A tryptophan sat on a helix of the target, in a site it shared with a second tryptophan, a proline-glycine loop and several acidic side chains. That target was the UPF0311 protein CITRIK5_60430 from Micrococcaceae, and the design set against it was a 64-residue minibinder. Every structure and every effect on binding here was computed, not measured.

The target sequence was: MSQISTPASAAPASVSISGHPDGATGPTPPRLEFLATVAVDVAEPVEVGRTHRGLRRVIPITGGTVTGPGLNGRILPGGADFQLIHSDTASDLDARYVIETDDGDRLYVMNAAYRTGSAEDISALARGERVPAERIYFRCAPRFEVAGETWSWLESTVVIGSGRREPSQVIIDLWTVC

The binder began as: SSFLASLSDAEKRRAFQLAMRITRESGDPKAGSDFYRFLKEQKPDPEKTVENLAEYFEEYRRSR

Backbone model:
């Protein structure tokens, strides 16, 4: 009977001592590890125009570089970014291209992204003007198809990225989510 | 029958982490890619791991 000697008073301390030192609460965010920076060379947009889905543009990809502490290579020509502009402040980006790594493998990239900002800033980017990157939300989650062995783990890895638009390039920093 | 083909995805991810460390510690931006070329040349062996091959590679590079 008195063995339930103080569930009201003693219960929490004996169980939760090992929990969150320093008072932190909530879930721990996943770690990010840097993968590489992709510099995508782009050509003049091909304007399709307004469709029932929005304003369609196709941006040819002519080449580029991939630079990282463990992943280096080049972007092969022949890809494109298939852009859908929903409004004067928001676009969906869908870039498709092949990376050829310095160690001799090929990665097929399917990079879905969102790019948003003020109407003024988005219009400036469309004219080829420089806009500070902190004023533009440009985030992506590329997926990969890999035929070789070295990089096949990318097919089962969540990758995210942060991009910025330069006059002749798109620069994207990529991280793996651990 | 290559060493790389014998690795799990977890071991391949570990090899990438080691390549990043090798590049960072050497200060040579090509060191990680050179490490991958070294791994591609390796044949399977029960005593080889990504860790001990990385140690061998780092030591060899320092001796040159």
């Amino acid at each position: 009977m008195s063995q339930i000697s103080t569930p009201a008073s003693a219960a929490p301390a004996s169980v939760s001592i090992s929990g969150h030192p320093d008072g932190a609460t909530g879930p721990t965010p996943p770690r990010l590890e840097f993968l590489a920076t992709v510099a995508v060379d782009v050509a003049e947009p091909v304007e399709v125009g307004r469709t029932h889905r929005g304003l369609r543009r196709v941006i040819p990809i002519t080449g580029g570089t991939v630079t990282g502490p463990g992943l280096n290579g080049r972007i092969l020509p022949g890809g494109a970014d298939f852009q859908l502009i929903h409004s004067d402040t928001a676009s969906d980006l869908d870039a498709r291209y092949v990376i050829e790594t310095d160690d001799g493998d090929r990665l097929y990239v399917m990079n879905a992204a969102y790019r948003t900002g003020s109407a003024e800033d988005i219009s400036a980017l469309a004219r080829g003007e420089r806009v500070p990157a902190e004023r533009i939300y440009f985030r992506c989650a590329p997926r990969f198809e890999v035929a070789g062995e070295t990089w096949s783990w990318l097919e089962s890895t969540v990758v995210i990225g942060s991009g910025r638009r330069e006059p002749s390039q798109v620069i994207i920093d990529l991280w793996t989510v651990c | 029958s290559s060493f790389l083909a014998s690795l799990s995805d977890a071991e391949k991810r570990r090899a990438f982490q080691l390549a990043m460390r090798i590049t960072r510690e050497s200060g040579d931006p090509k060191a990680g890619s050179d490490f991958y070329r070294f791994l591609k040349e390796q044949k399977p062996d029960p005593e080889k791991t990504v860790e001990n091959l990385a140690e061998y590679f780092e030591e060899y590079r320092r001796s040159r």

The binder's first helix ran from that tryptophan, target W153, toward target P69, while its second helix faced target D102, D103 and D105. Each round altered the best design so far, the parent sequence.

## Round 1: L4->I

The substitution L4->I changed a binder loop leucine that only grazed target E149 and T150. It was predicted to strengthen binding and was kept. The isoleucine rested against target E149, perhaps because its earlier branch put bulk nearer that surface.

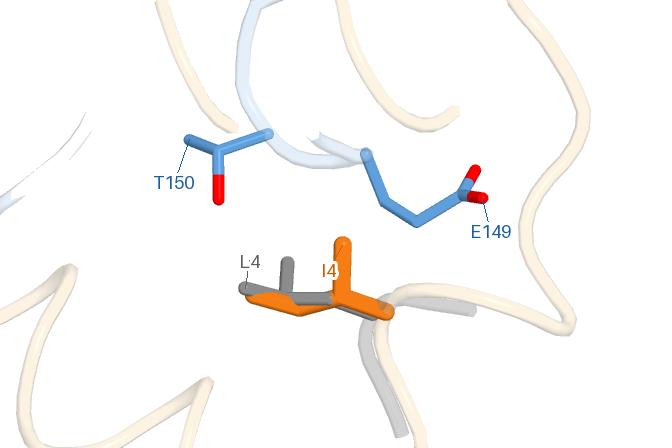
L4->I beside target E149 and T150, with the old side chain gray, the new one orange and target residues blue. Here and below, any dashes link polar atoms that lie close in one sampled model; only those that persist from model to model count as bonds in the text.

## Round 2: K12->E

K12->E reversed a charge on the first helix. The lysine had formed a salt bridge with target E149, hydrogen-bonded to that residue's backbone and to S152, and leaned on W153. The substitution was predicted to weaken binding sharply. The variant could not be placed reliably on the target, plausibly because glutamate repelled E149.

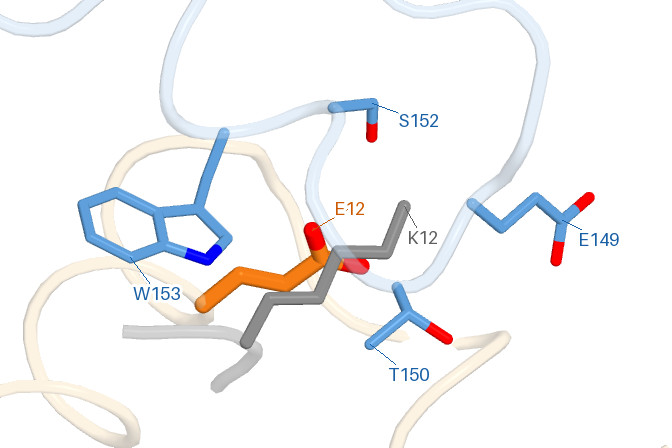
K12->E with target E149, T150, S152 and W153.

## Round 3: S33->R

On the second helix, S33->R replaced a serine that, in this parent sequence, merely brushed target N72, D102 and D103. This was predicted to be very harmful. Arginine made only faint contact with target P69 and D102. Binder T23 and R37 lost their hydrogen bonds to the target backbone, and binder Y36 left target D103, suggesting that the long side chain disturbed the surrounding fit.

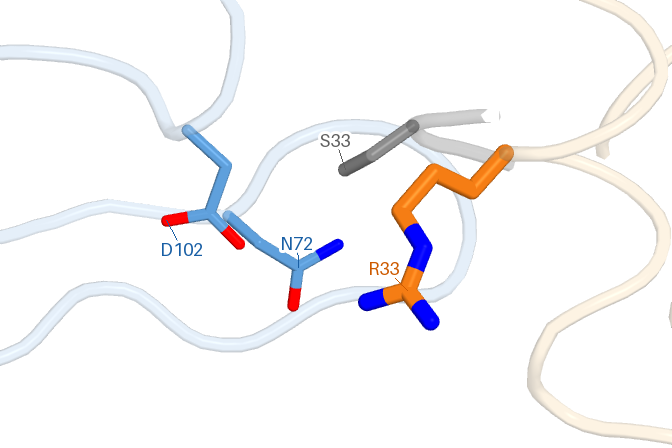
S33->R near target N72 and D102.

## Round 4: Q17->R + R37->M

Q17->R + R37->M altered both helices. The glutamine had lain against target E33, and the arginine had hydrogen-bonded to the backbone of target D102. Together they were predicted to boost binding, and both entered the parent sequence. Binder R17 added a salt bridge to target E33, while binder M37 traded the hydrogen bond for packing against target D103. The charge pairing was an appealing explanation, but neither substitution was tested alone.

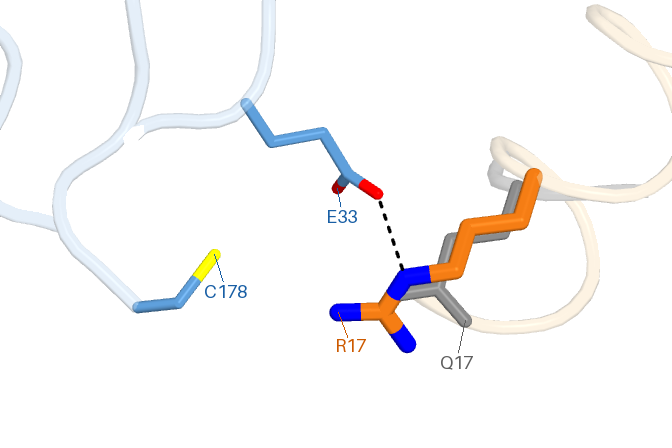
Q17->R with target E33 and C178.

## Round 5: M20->A

M20->A shortened a first-helix methionine that had contacted target E33 and P69. The substitution was predicted to be helpful and was carried forward. Alanine still met target P69, and binder I4 gained contact with target T150. A small side chain may have let the helix settle more comfortably against the proline.

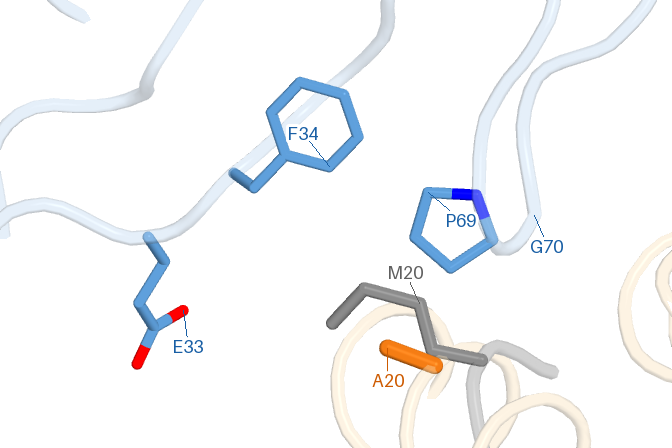
M20->A among target E33, F34, P69 and G70.

## Round 6: A19->I

Next door, A19->I enlarged an alanine that scarcely reached target P69 and G70. It was predicted to diminish binding. Isoleucine itself only skimmed P69. Binder R24 gained a salt bridge to target E33 as binder R17 lost its own, and binder S33 gained a hydrogen bond to the backbone of target G70 as binder F16 lost contact there. The bulk apparently rearranged its neighbours without adding useful packing.

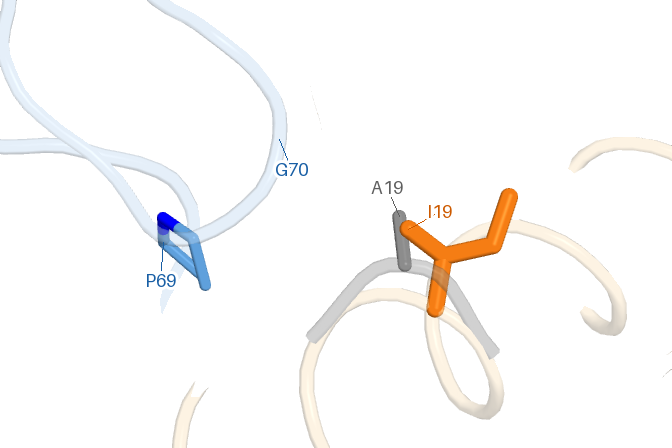
A19->I beside target P69 and G70.

## Round 7: G32->V

G32->V added a side chain to the second helix, where glycine had lightly touched target P69 and G70. Binding was predicted to weaken greatly. Valine pressed against target G70, but binder S33 exchanged its hydrogen bond to target N72 for contact with D102. Binder T23 and I4 also lost their packing against target P69 and T150, respectively. Glycine had probably left room for the target loop.

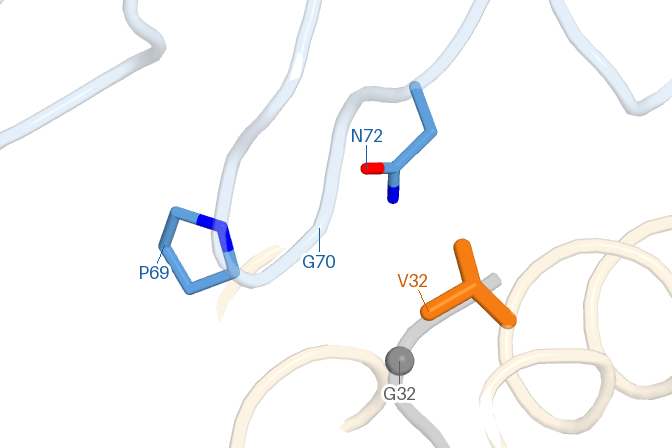
G32->V with target P69, G70 and N72.

## Round 8: K12->L

K12->L revisited the lysine that bonded to target E149 and S152 and lay against W153. This was predicted to be harmless but offered no clear gain, so the parent sequence kept lysine. Leucine gave up the polar bonds and nestled against target T150 and W153. The salt bridge therefore seemed dispensable when nonpolar packing could take its place.

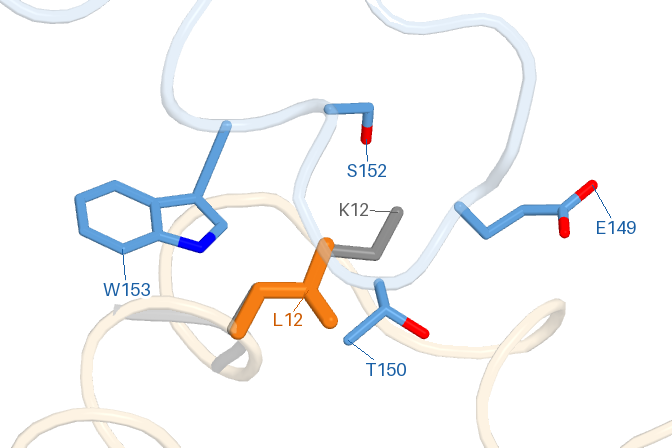
K12->L with target E149, T150, S152 and W153.

## Round 9: Y36->K

Y36->K replaced a second-helix tyrosine seated among target G70, D103, T150 and W151. The substitution was predicted to diminish binding severely. Lysine still reached target D103 and W151 and hydrogen-bonded to the G70 backbone, but it lost T150, and binder S33 lost its bond to target N72. A flexible chain was probably a poor stand-in for the broad ring, even beside an aspartate.

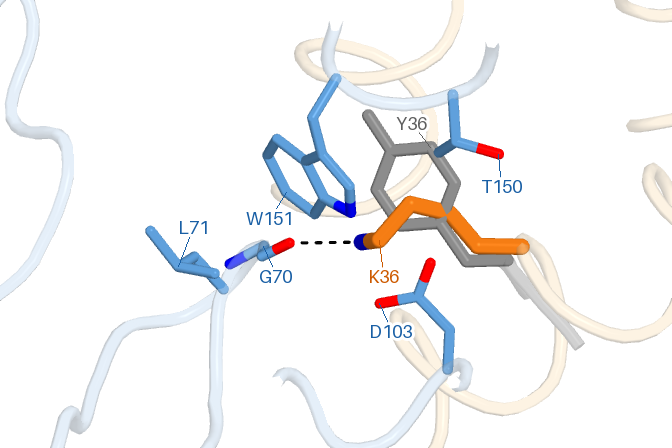
Y36->K among target G70, L71, D103, T150 and W151.

## Round 10: T23->I

Back on the first helix, T23->I changed a threonine that both rested on target P69 and hydrogen-bonded to its backbone. It was predicted to be highly harmful. Isoleucine kept the packing but had no hydroxyl for the bond. The binder shifted, and its I4 lost target T150, suggesting that threonine had helped hold the helix in register.

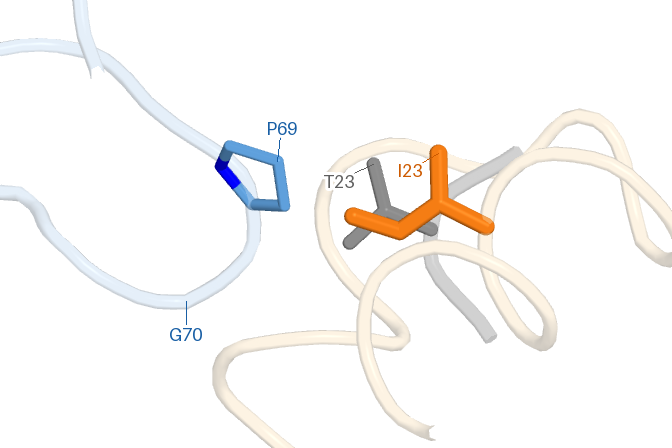
T23->I beside target P69 and G70.

## Round 11: K40->I

K40->I removed a charge from the second helix. The lysine had formed salt bridges with target D103 and D105, hydrogen-bonded to the D103 backbone, and lain along D103 and T150. Here binding was predicted to weaken substantially. Isoleucine preserved only the packing, probably leaving the acidic loop without a suitable partner. Distant contacts changed too, with binder R17 losing its salt bridge and binder T23 its hydrogen bond.

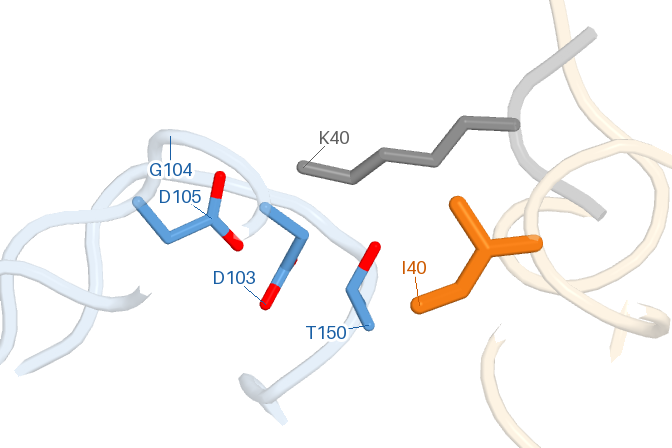
K40->I with target D103, G104, D105 and T150.

## Round 12: F16->A

F16->A trimmed a first-helix phenylalanine lodged among target L35, G70, W151 and W153. Removing the ring was predicted to diminish binding drastically. Alanine retained only target W153, presumably leaving much of a hydrophobic hollow unfilled.

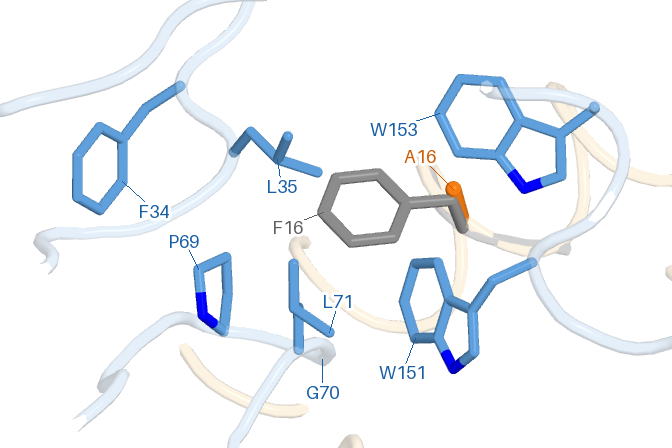
F16->A among target L35, G70, W151, W153 and their neighbours.

## Round 13: F16->E + M37->A

F16->E + M37->A replaced the same ring beside the target tryptophans, along with the methionine touching target D103. The pair was predicted to be very harmful, and no dependable bound arrangement emerged. Putting a charge into a hydrophobic hollow was a likely cause, although the share due to M37->A could not be separated.

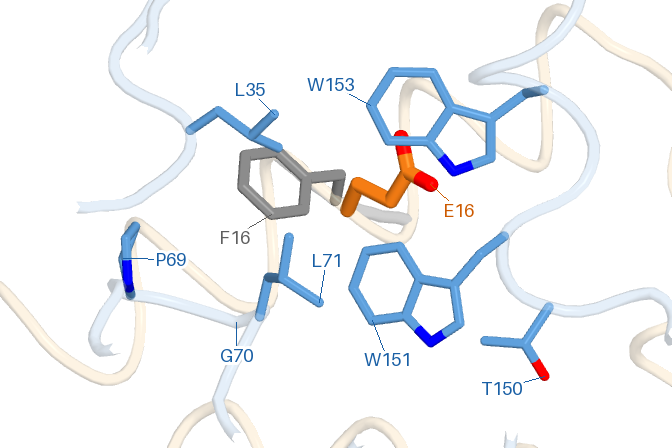
F16->E laid onto the parent sequence's pose, near target L35, G70, W151 and W153.

## Round 14: D9->K + K12->G

D9->K + K12->G changed two first-helix residues lying against target W153. The aspartate had also hydrogen-bonded to target S156, and the lysine had bonded to target E149 and S152. The combination was predicted to weaken binding greatly. Binder K9 kept contact with target W153 and hydrogen-bonded to S152, but binder G12 hardly reached the tryptophan. Unlike leucine, glycine offered no replacement packing and may have loosened the helix, though either substitution could have contributed.

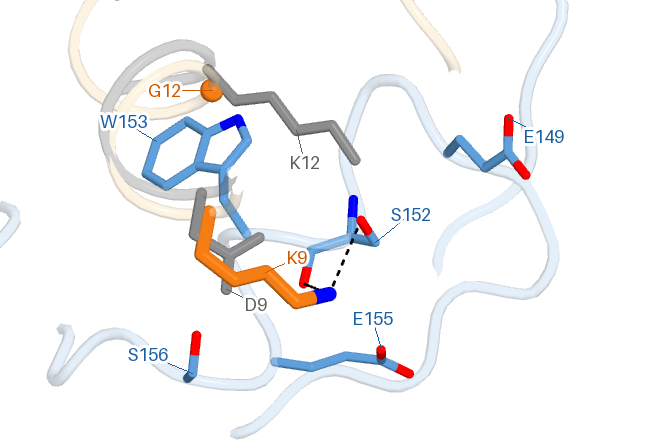
D9->K + K12->G with target E149, S152, W153, E155 and S156.

## Round 15: F16->P

F16->P put proline where the ring had met target L35, G70, W151 and W153. This was predicted to diminish binding steeply. Proline touched only W153, the binder moved, and its T23 no longer packed against target P69. The missing ring was probably the main cost, perhaps compounded by proline's tendency to distort helices.

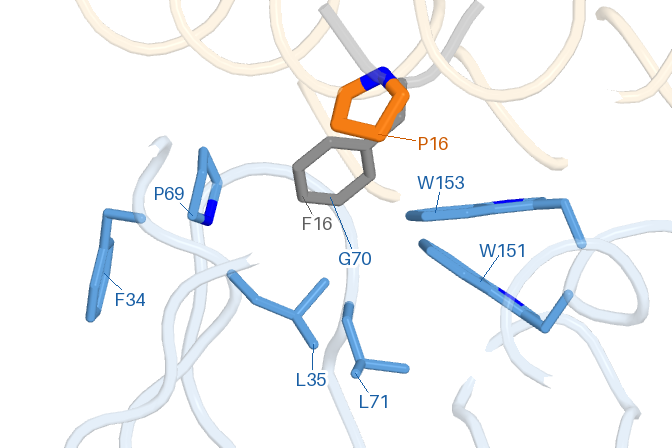
F16->P among target L35, P69, G70, W151 and W153.

## Round 16: A20->F

A20->F placed a ring where the binder's alanine rested on target P69. It was predicted to be strongly harmful. Phenylalanine reached target F34 as well as P69, but binder I4 lost target T150. With alanine also favored over methionine, the likely lesson was that bulk here interfered with how the helix sat.

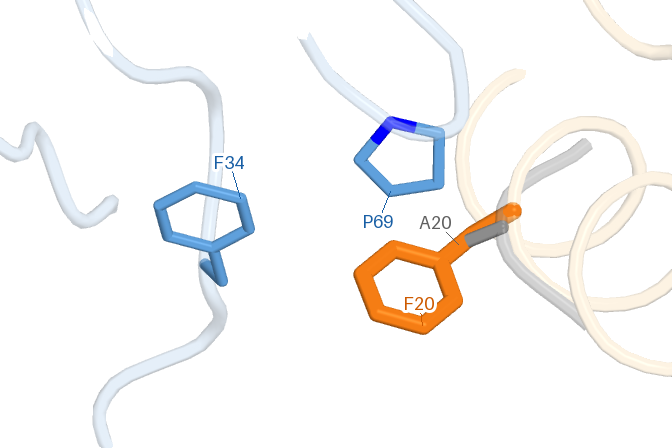
A20->F beside target F34 and P69.

## Round 17: D9->P

D9->P replaced the aspartate near the start of the first helix, which had contacted target W153 and hydrogen-bonded to S156. The substitution was predicted to weaken binding. Proline made no such bond and only grazed the tryptophan, and those losses plausibly explained the decline.

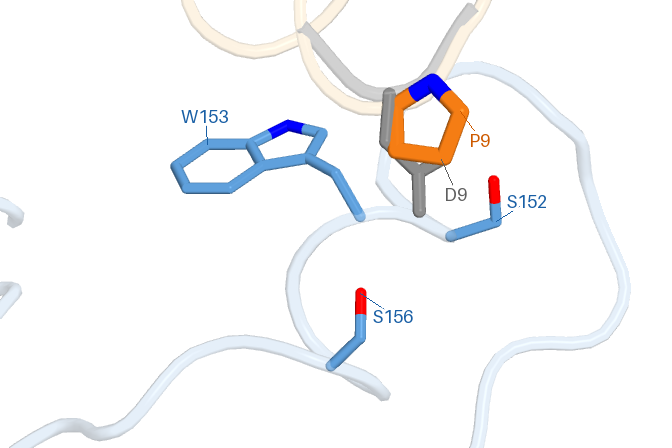
D9->P with target S152, W153 and S156.

## The resulting design

The best design carried L4->I + Q17->R + M20->A + R37->M. It was predicted to bind far better than the starting design, with a confidently modelled interface.

Its sequence was: SSFIASLSDAEKRRAFRLAARITRESGDPKAGSDFYMFLKEQKPDPEKTVENLAEYFEEYRRSR

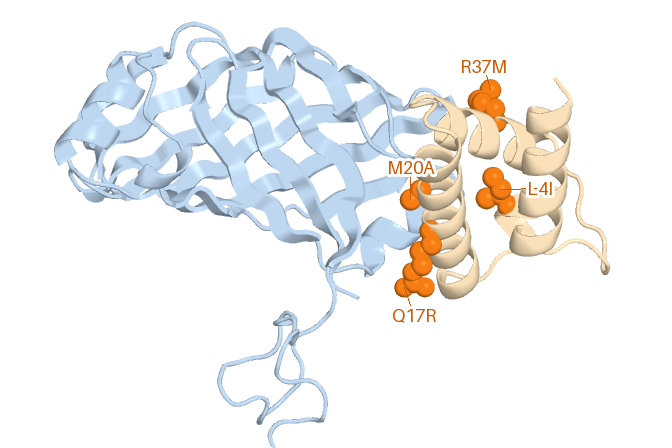
The whole final complex, with the target pale blue, the binder pale orange and side chains that differ from the start as orange spheres.

So what did this target want? The predictions favored aromatic rings at binder positions 16 and 36, around the target's tryptophans and G70. They also favored polar partners at the edges: a positive charge at binder position 40 for target D103 and D105, threonine at 23 for the backbone of target P69, and aspartate over proline at 9, beside target W153 and S156. Binder position 12 accepted lysine or leucine, both of which covered target W153. Isoleucine was preferred to leucine at binder position 4, and binder R17 and M37 were favored as a pair.

Facing the target loop around P69 and G70, the predictions favored small binder residues: A19, A20, G32 and S33. They argued against adding bulk there, placing an acid at binder position 12, or giving up either aromatic ring.